Reading a minibinder interface on a CheX-like protein

The target is a chemotaxis phosphatase CheX-like domain-containing protein from Betaproteobacteria: MATLNETDLKLFVDSIRTYLKVTTRQEPQITSAFLGTEDLEGFEFNGIVTFSGSHNGHVVVSMPARLVREILLLQHETDLRDSNLLDAVGEIANTLAGNARKSLGSELDISVPVKVQGLNGIKARVRKHPYVITLRWNHYEAMVCVDMDRRH

The starting design is a 90-residue minibinder: EFFRVFIFLALDEEYFEPGASLALLFFEVVGEQYSSGSGKHAKELKKYQKLYKRLKEVYEELEEEDTEELREEMRELFKEMEEILEKMQQ

The two are predicted to dock like this:
């Protein structure tokens, strides 16, 4: 059983950097990377994609409401209801997963995103020690959690 | 801008390999972030990049044979690179 290496983890980092740069014209700064614990809490809006096939696990994109609203406003969106904020984080998670599939190969299957509102949304999907990457974009913090193993 | 926090990766005996992977990722990404900047810390960045190359080499050796000597070398490299990051944030 093999965990992801730094090259594989960088796929997710580069995806979120590119997503924010392209959609908002502002690149985020990566602020930390650590192994999460069972006490890990994220932000209110969570997009979750599950992986199966060549790899098993999931990725979570976790963002506070103010960050998601700012992204949507920069995209000229006027619908800032919580349901559209959830749709937005789901779309981001799907983008990260799709980019990972492009790099990791066609035997990686990805789910439709699950969207969860609440600070405990991460806990329902995360094993004991996820890879956690935090970032800062336009004075807001966000989190990408990767809990994923290669299969043989 | 990212002056916050390199959270010290406590390289637990049980989770050393995944922790080391994250440290490699973090130092690579942060190095890229400083490389796109003004060049204000060019000397520090050059030393940082040399240490990162050595860190990656040590990690590759550790993947083949996990020894306490290699783990200690990685811890020392982490500390040196962390100190450079602190200088570059000033």
């Amino acid at each position: 059983m093999a965990t992801l290496n730094e090259t594989d983890l960088k796929l997710f980092v580069d995806s979120i950097r590119t997503y924010l740069k392209v959609t908002t014209r502002q690149e985020p700064q990566i602020t930390s990377a650590f192994l999460g614990t069972e006490d890990l809490e994220g932000f209110e809006f969570n997009g979750i994609v599950t992986f199966s096939g060549s790899h098993n696990g999931h990725v979570v994109v976790s963002m506070p409401a103010r960050l998601v609203r700012e992204i949507l406003l920069l995209q000229h969106e006027t619908d800032l209801r919580d349901s559209n904020l959830l749709d937005a984080v789901g779309e981001i998670a799907n983008t990260l997963a799709g980019n990972a599939r492009k790099s990791l190969g066609s035997e990686l299957d990805i789910s439709v995103p699950v969207k969860v509102q609440g600070l405990n949304g991460i806990k329902a999907r995360v094993r004991k020690h996820p890879y956690v990457i935090t970032l800062r974009w336009n004075h807001y913090e966000a989190m990408v959690c990767v809990d994923m193993d290669r299969r043989h | 801008e990212f002056f916050r926090v390199f959270i010290f990766l406590a390289l637990d005996e049980e989770y050393f390999e995944p922790g080391a992977s994250l440290a490699l990722l973090f130092f690579e990404v942060v190095g890229e972030q400083y490389s796109s900047g003004s060049g204000k810390h060019a000397k520090e960045l050059k030393k940082y990049q040399k240490l990162y190359k050595r860190l990656k080499e040590v990690y590759e050796e550790l993947e083949e044979e996990d020894t306490e000597e290699l783990r200690e070398e990685m811890r020392e490299l982490f500390k040196e690179m962390e100190e450079i990051l602190e200088k570059m944030q000033q």

The site on the target combines a helix (E6, L9, K10, V13, D14, R17), strands (Q29 to L35, Y131, I133) and nearby loops. The binder meets it with helix 2 and the preceding loop. All structures and outcomes here are computed, and none has been tested experimentally. Each round makes replacements in the template, the best binder so far, and is compared with it.

1. Q: Binder loop residue Y15 hydrogen-bonds to target H129, and V29 in helix 2 rests against target V13, R17 and I30. What does Y15->I/V29->F do?

A: Computed binding goes down sharply. I15 touches target L35 and H129 but has no hydroxyl for the hydrogen bond. F29 reaches target D14, while binder E32 loses its salt bridge to target K10. The missing bond or the bulkier ring could be responsible.

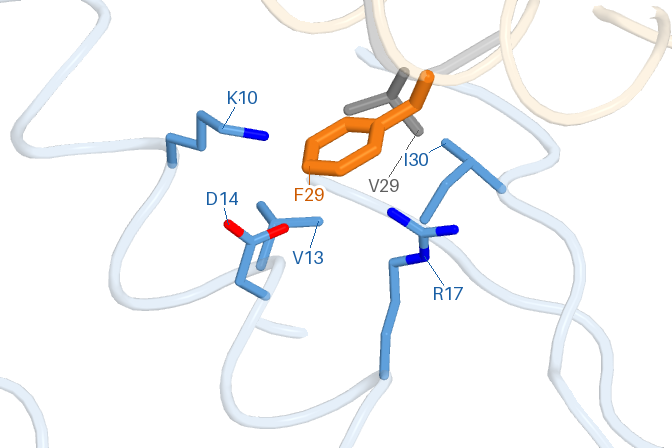
V29->F by target K10, V13, D14, R17 and I30, with the old side chain gray, the new one orange and target residues blue. Dashes in these pictures mark polar contacts in a single prediction; the description keeps to bonds found in a majority of the models.

2. Q: Binder F26 lies across target T31, S32 and A33, while K56 in helix 3 grazes target E6. How does F26->M/K56->A fare?

A: The design is less likely to bind, by the model. M26 trades target T31 for I30, A56 makes no lasting contact, and binder V29 slips off target V13. A flat ring may cover this strand better than a flexible chain, though the lysine could also matter.

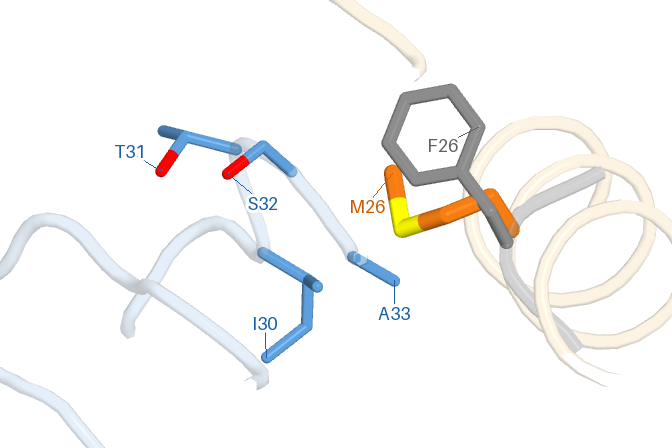
F26->M by target I30, T31, S32 and A33.

3. Q: Early in helix 2, P18 sits against target L35 and Y131, and L24 against target E6. What follows from P18->E/L24->M?

A: The pair is predicted to be neutral, so the template stays. Both keep their partners, and E18 adds target T3. These contacts apparently tolerate different side chains.

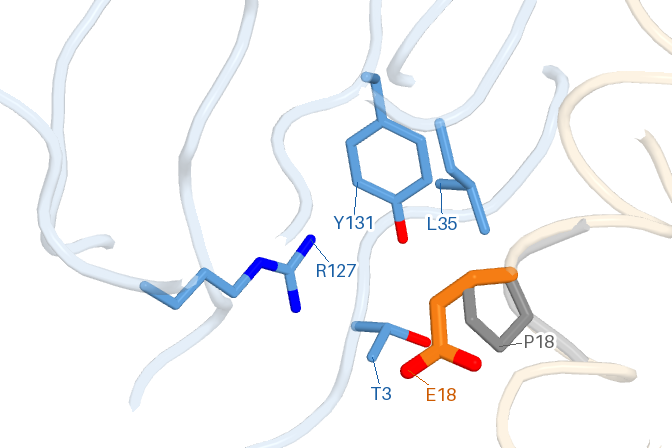
P18->E by target T3, L35, R127 and Y131.

4. Q: Binder L22 nestles against target F34, L35 and Y131. E32 forms salt bridges with target K10 and R17, near the like-charged D14. What about L22->V/E32->R?

A: The pair is predicted to be strongly deleterious. V22 exchanges target L35 for A33. R32 pairs with target D14 but faces positive K10 and R17. Turning two attractions into repulsions is a plausible cause, although it is not tested alone.

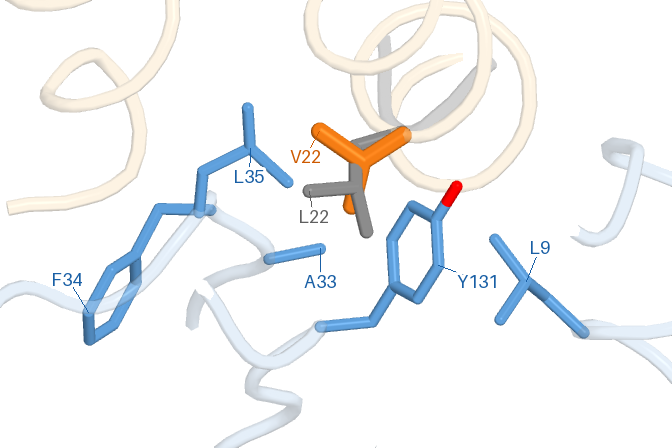
L22->V by target L9, A33, F34, L35 and Y131.

5. Q: V5 in helix 1 brushes target T31. Binder Q33 lies against target Q29 and I30, hydrogen-bonding to Q29 and the I30 backbone. Where does V5->I/Q33->N lead?

A: The design is far less likely to bind, by the model. Neither new residue holds a steady contact. Asparagine keeps the amide but is one carbon shorter, probably too short to reach the strand.

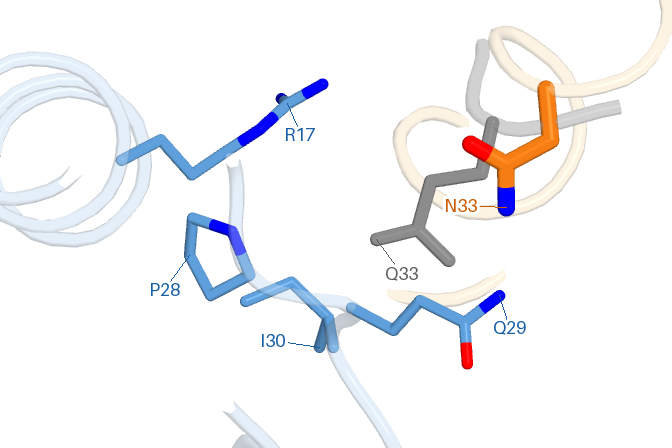
Q33->N by target R17, P28, Q29 and I30.

6. Q: Neither I7 in helix 1 nor S36 in helix 2 has a steady target contact. What does I7->D/S36->K bring?

A: Computed binding goes up, and this design becomes the template. D7 still has no steady partner, whereas K36 forms a salt bridge with target E27. That added charge pair is the likelier explanation, though D7 could act indirectly.

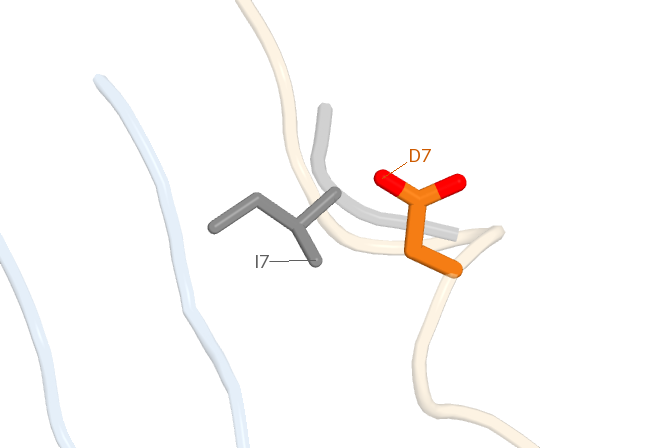
I7->D, with the old binder laid onto the new pose and no target residue close enough to draw.

7. Q: Binder loop residue E14 has no steady partner, and V30 only skims target I30. What happens with E14->Y/V30->S?

A: The pair is predicted to be deleterious. Neither new side chain engages the target, and the contacts do little to explain the decline.

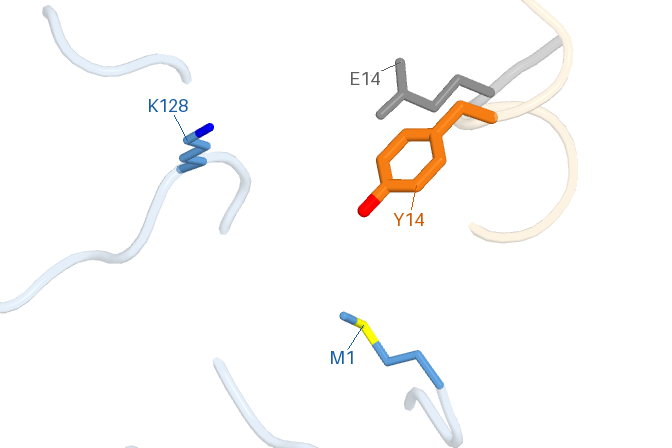
E14->Y near target M1 and K128.

8. Q: Binder L25 sits among target L9, K10, V13 and I133, while R75 in helix 4 has no steady contact. How does L25->V/R75->K compare?

A: Computed binding is about level, and the template is kept. V25 loses target I133, gains E6 and holds the other three; K75 stays uninvolved. Binder F8 and L11 now touch target L35, which may offset the shorter reach.

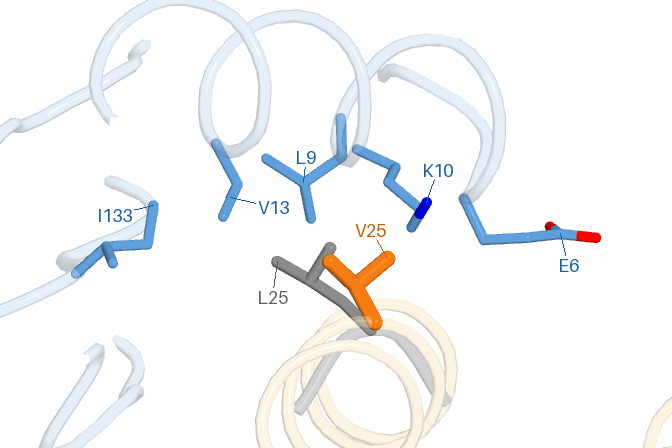
L25->V by target E6, L9, K10, V13 and I133.

9. Q: Binder S21 touches target N5, and its neighbor L22 meets target F34, L35 and Y131. What comes of S21->I/L22->A?

A: The design is more likely to bind, by the model, and takes over as template. I21 lies against target E6 and Y131, while A22 keeps F34 and Y131. Moving hydrophobic bulk from 22 to 21 may fit better around the tyrosine ring, but neither replacement earns the credit alone.

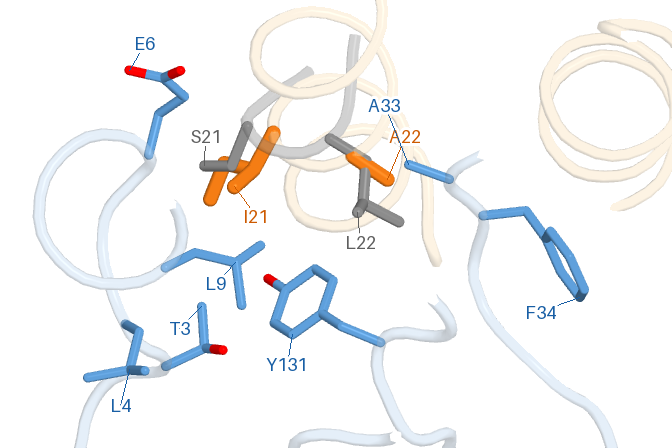
S21->I/L22->A by target T3, L4, E6, L9, A33, F34 and Y131.

10. Q: E1 at the binder's tip and A23 in helix 2 both lack steady target contacts. What is the effect of E1->S/A23->Q?

A: It is predicted to be neutral, and neither is retained. S1 finds no partner and Q23 merely brushes target A33, presumably too lightly to count.

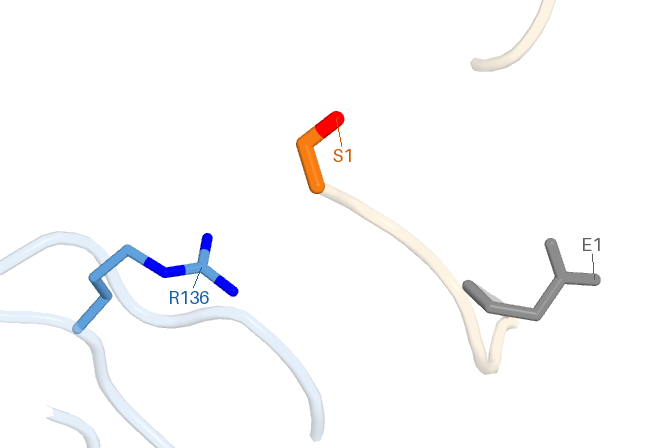
E1->S near target R136, with the old binder laid onto the new pose.

11. Q: Like A23, E76 in helix 4 has no steady target contact. What does A23->Q/E76->K give?

A: Computed binding holds steady, leaving the template in place. Q23 again grazes target A33, and K76 has no partner. Binder F3 gains a contact with target T31 and D7 a hydrogen bond to the target L35 backbone, without evident benefit.

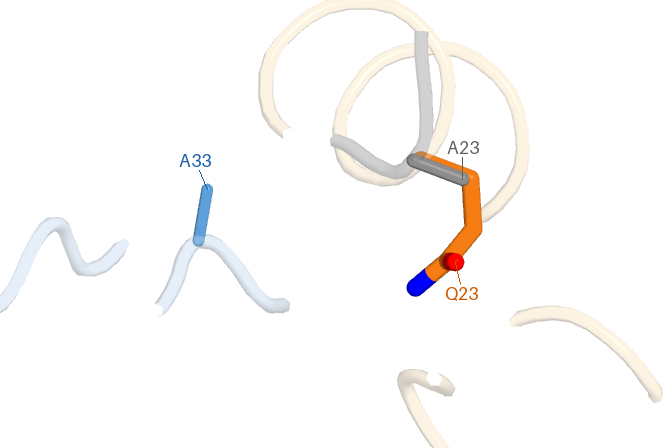
A23->Q by target A33.

12. Q: Binder P18 rests on target L35 and Y131, and E32 bridges target K10 and R17. How does P18->E/E32->D turn out?

A: Computed binding goes down. E18 keeps both contacts, but D32 only grazes target K10, and binder Y15 loses its hydrogen bond to target H129. Since P18->E is tolerated in round 3, on an earlier template, suspicion falls on aspartate, which has the charge but apparently lacks the reach.

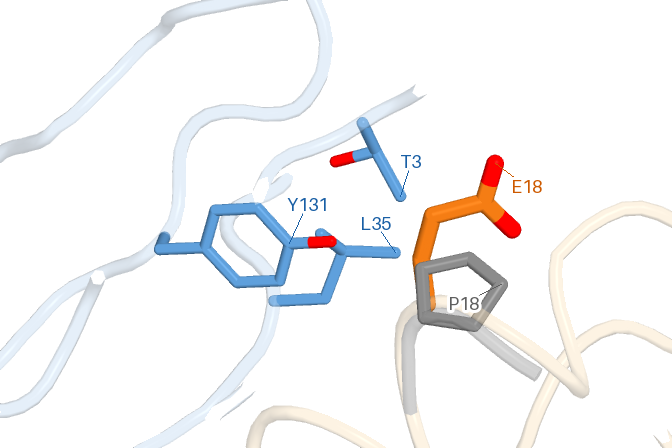
P18->E by target T3, L35 and Y131.

13. Q: Binder I21 contacts target E6 and Y131, while E32 pairs with target K10 and R17. What results from I21->V/E32->L?

A: The design is much less likely to bind, by the model. V21 keeps its partners and adds target N5. Uncharged L32 forms no salt bridges, and binder V29 loses target V13 and R17. Together, rounds 4, 12 and 13 suggest that position 32 needs both length and negative charge.

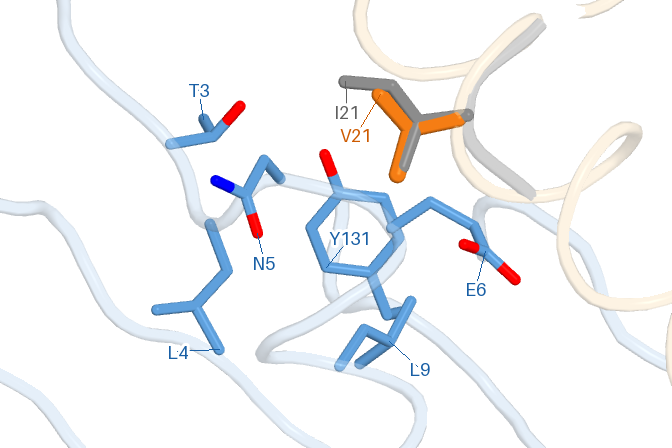
I21->V by target T3, L4, N5, E6, L9 and Y131.

14. Q: Binder Y15 hydrogen-bonds to target H129, and Q33 now bonds to target R17, Q29 and the I30 backbone. What does Y15->I/Q33->E do?

A: Computed binding falls steeply. E33 gains a salt bridge with target R17 and keeps the backbone bond, but loses the bond to Q29. I15 again touches target L35 and H129 without hydrogen-bonding. The replacement shared with round 1 points toward Y15, though E33 may contribute.

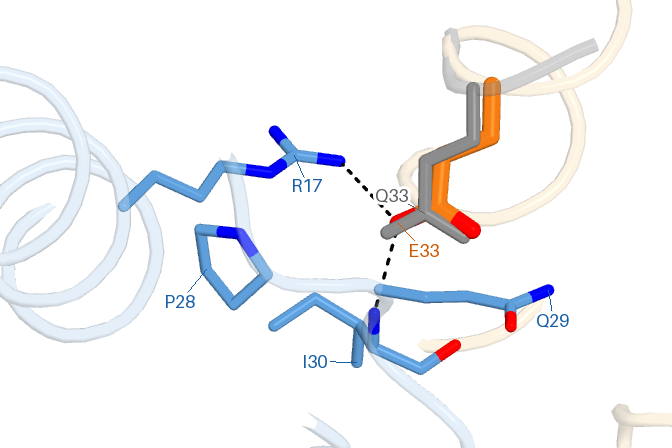
Q33->E by target R17, P28, Q29 and I30.

15. Q: F8 in helix 1 has no steady contact, and binder E28 leans on target K10 near the like-charged E6. What about F8->Y/E28->R?

A: The pair is predicted to be neutral and is not carried forward. Y8 touches target F34. R28 forms a salt bridge with target E6 and a hydrogen bond with T7, but sits beside positive K10. One repulsion seems to be exchanged for another.

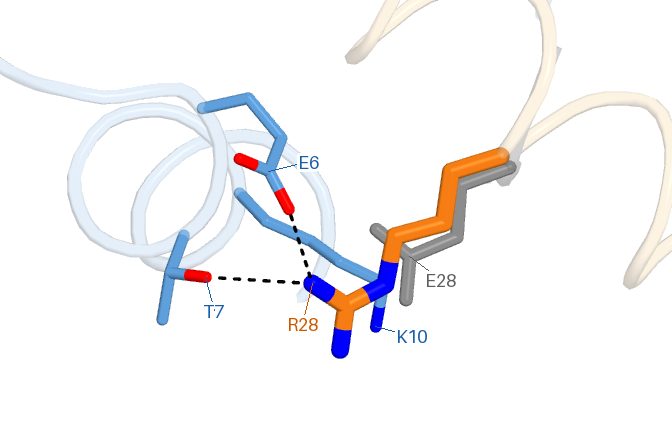
E28->R by target E6, T7 and K10.

16. Q: Binder Y15 bonds to target H129, and L25 contacts target L9, K10, V13, A33 and I133. How does Y15->F/L25->I fare?

A: The pair is predicted to be highly deleterious. F15 still touches target H129 but lacks the bonding hydroxyl. I25 gains target E6 and gives up V13, A33 and I133. Valine is tolerated at 25 in round 8, so the hydroxyl is a leading suspect, although isoleucine's poorer coverage may matter too.

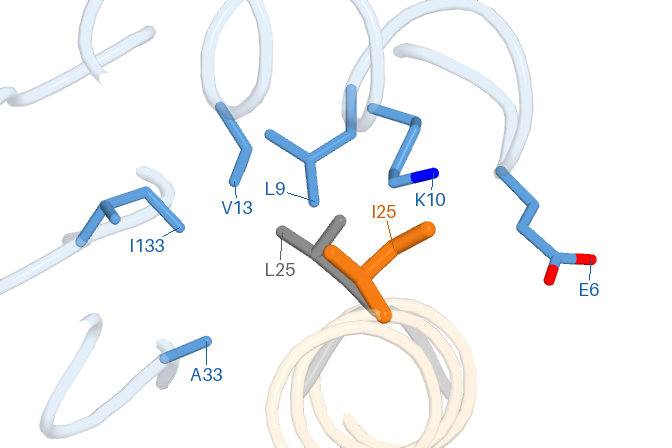
L25->I by target E6, L9, K10, V13, A33 and I133.

The best design comes from round 9 and carries I7->D/S21->I/L22->A/S36->K. It is far more likely to bind than the start, by the model, and its predicted interface is confident: EFFRVFDFLALDEEYFEPGAIAALLFFEVVGEQYSKGSGKHAKELKKYQKLYKRLKEVYEELEEEDTEELREEMRELFKEMEEILEKMQQ

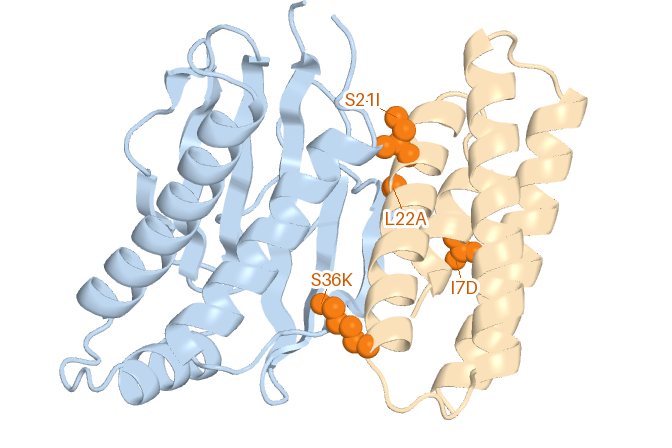
The final complex, with the target pale blue, the binder pale orange and side chains that differ from the start as orange spheres.

What does this target want? Replacements come in pairs, so single-position preferences remain inferences. The predictions favor a hydrophobic face on helix 2: I21 and a small A22 around target Y131, L25 against target L9, V13 and I133, an aromatic F26 over the strand, and a compact V29 between target V13 and I30. Around that face they favor polar groups that reach their partners: Y15 for target H129, E32 for target K10 and R17, Q33 for target Q29 and the I30 backbone, and K36 for target E27. Binder positions 18, 23, 24 and 28 appear more forgiving. The predictions argue against removing the hydroxyl at 15, shortening 32 or 33, and neutralizing or reversing the charge at 32.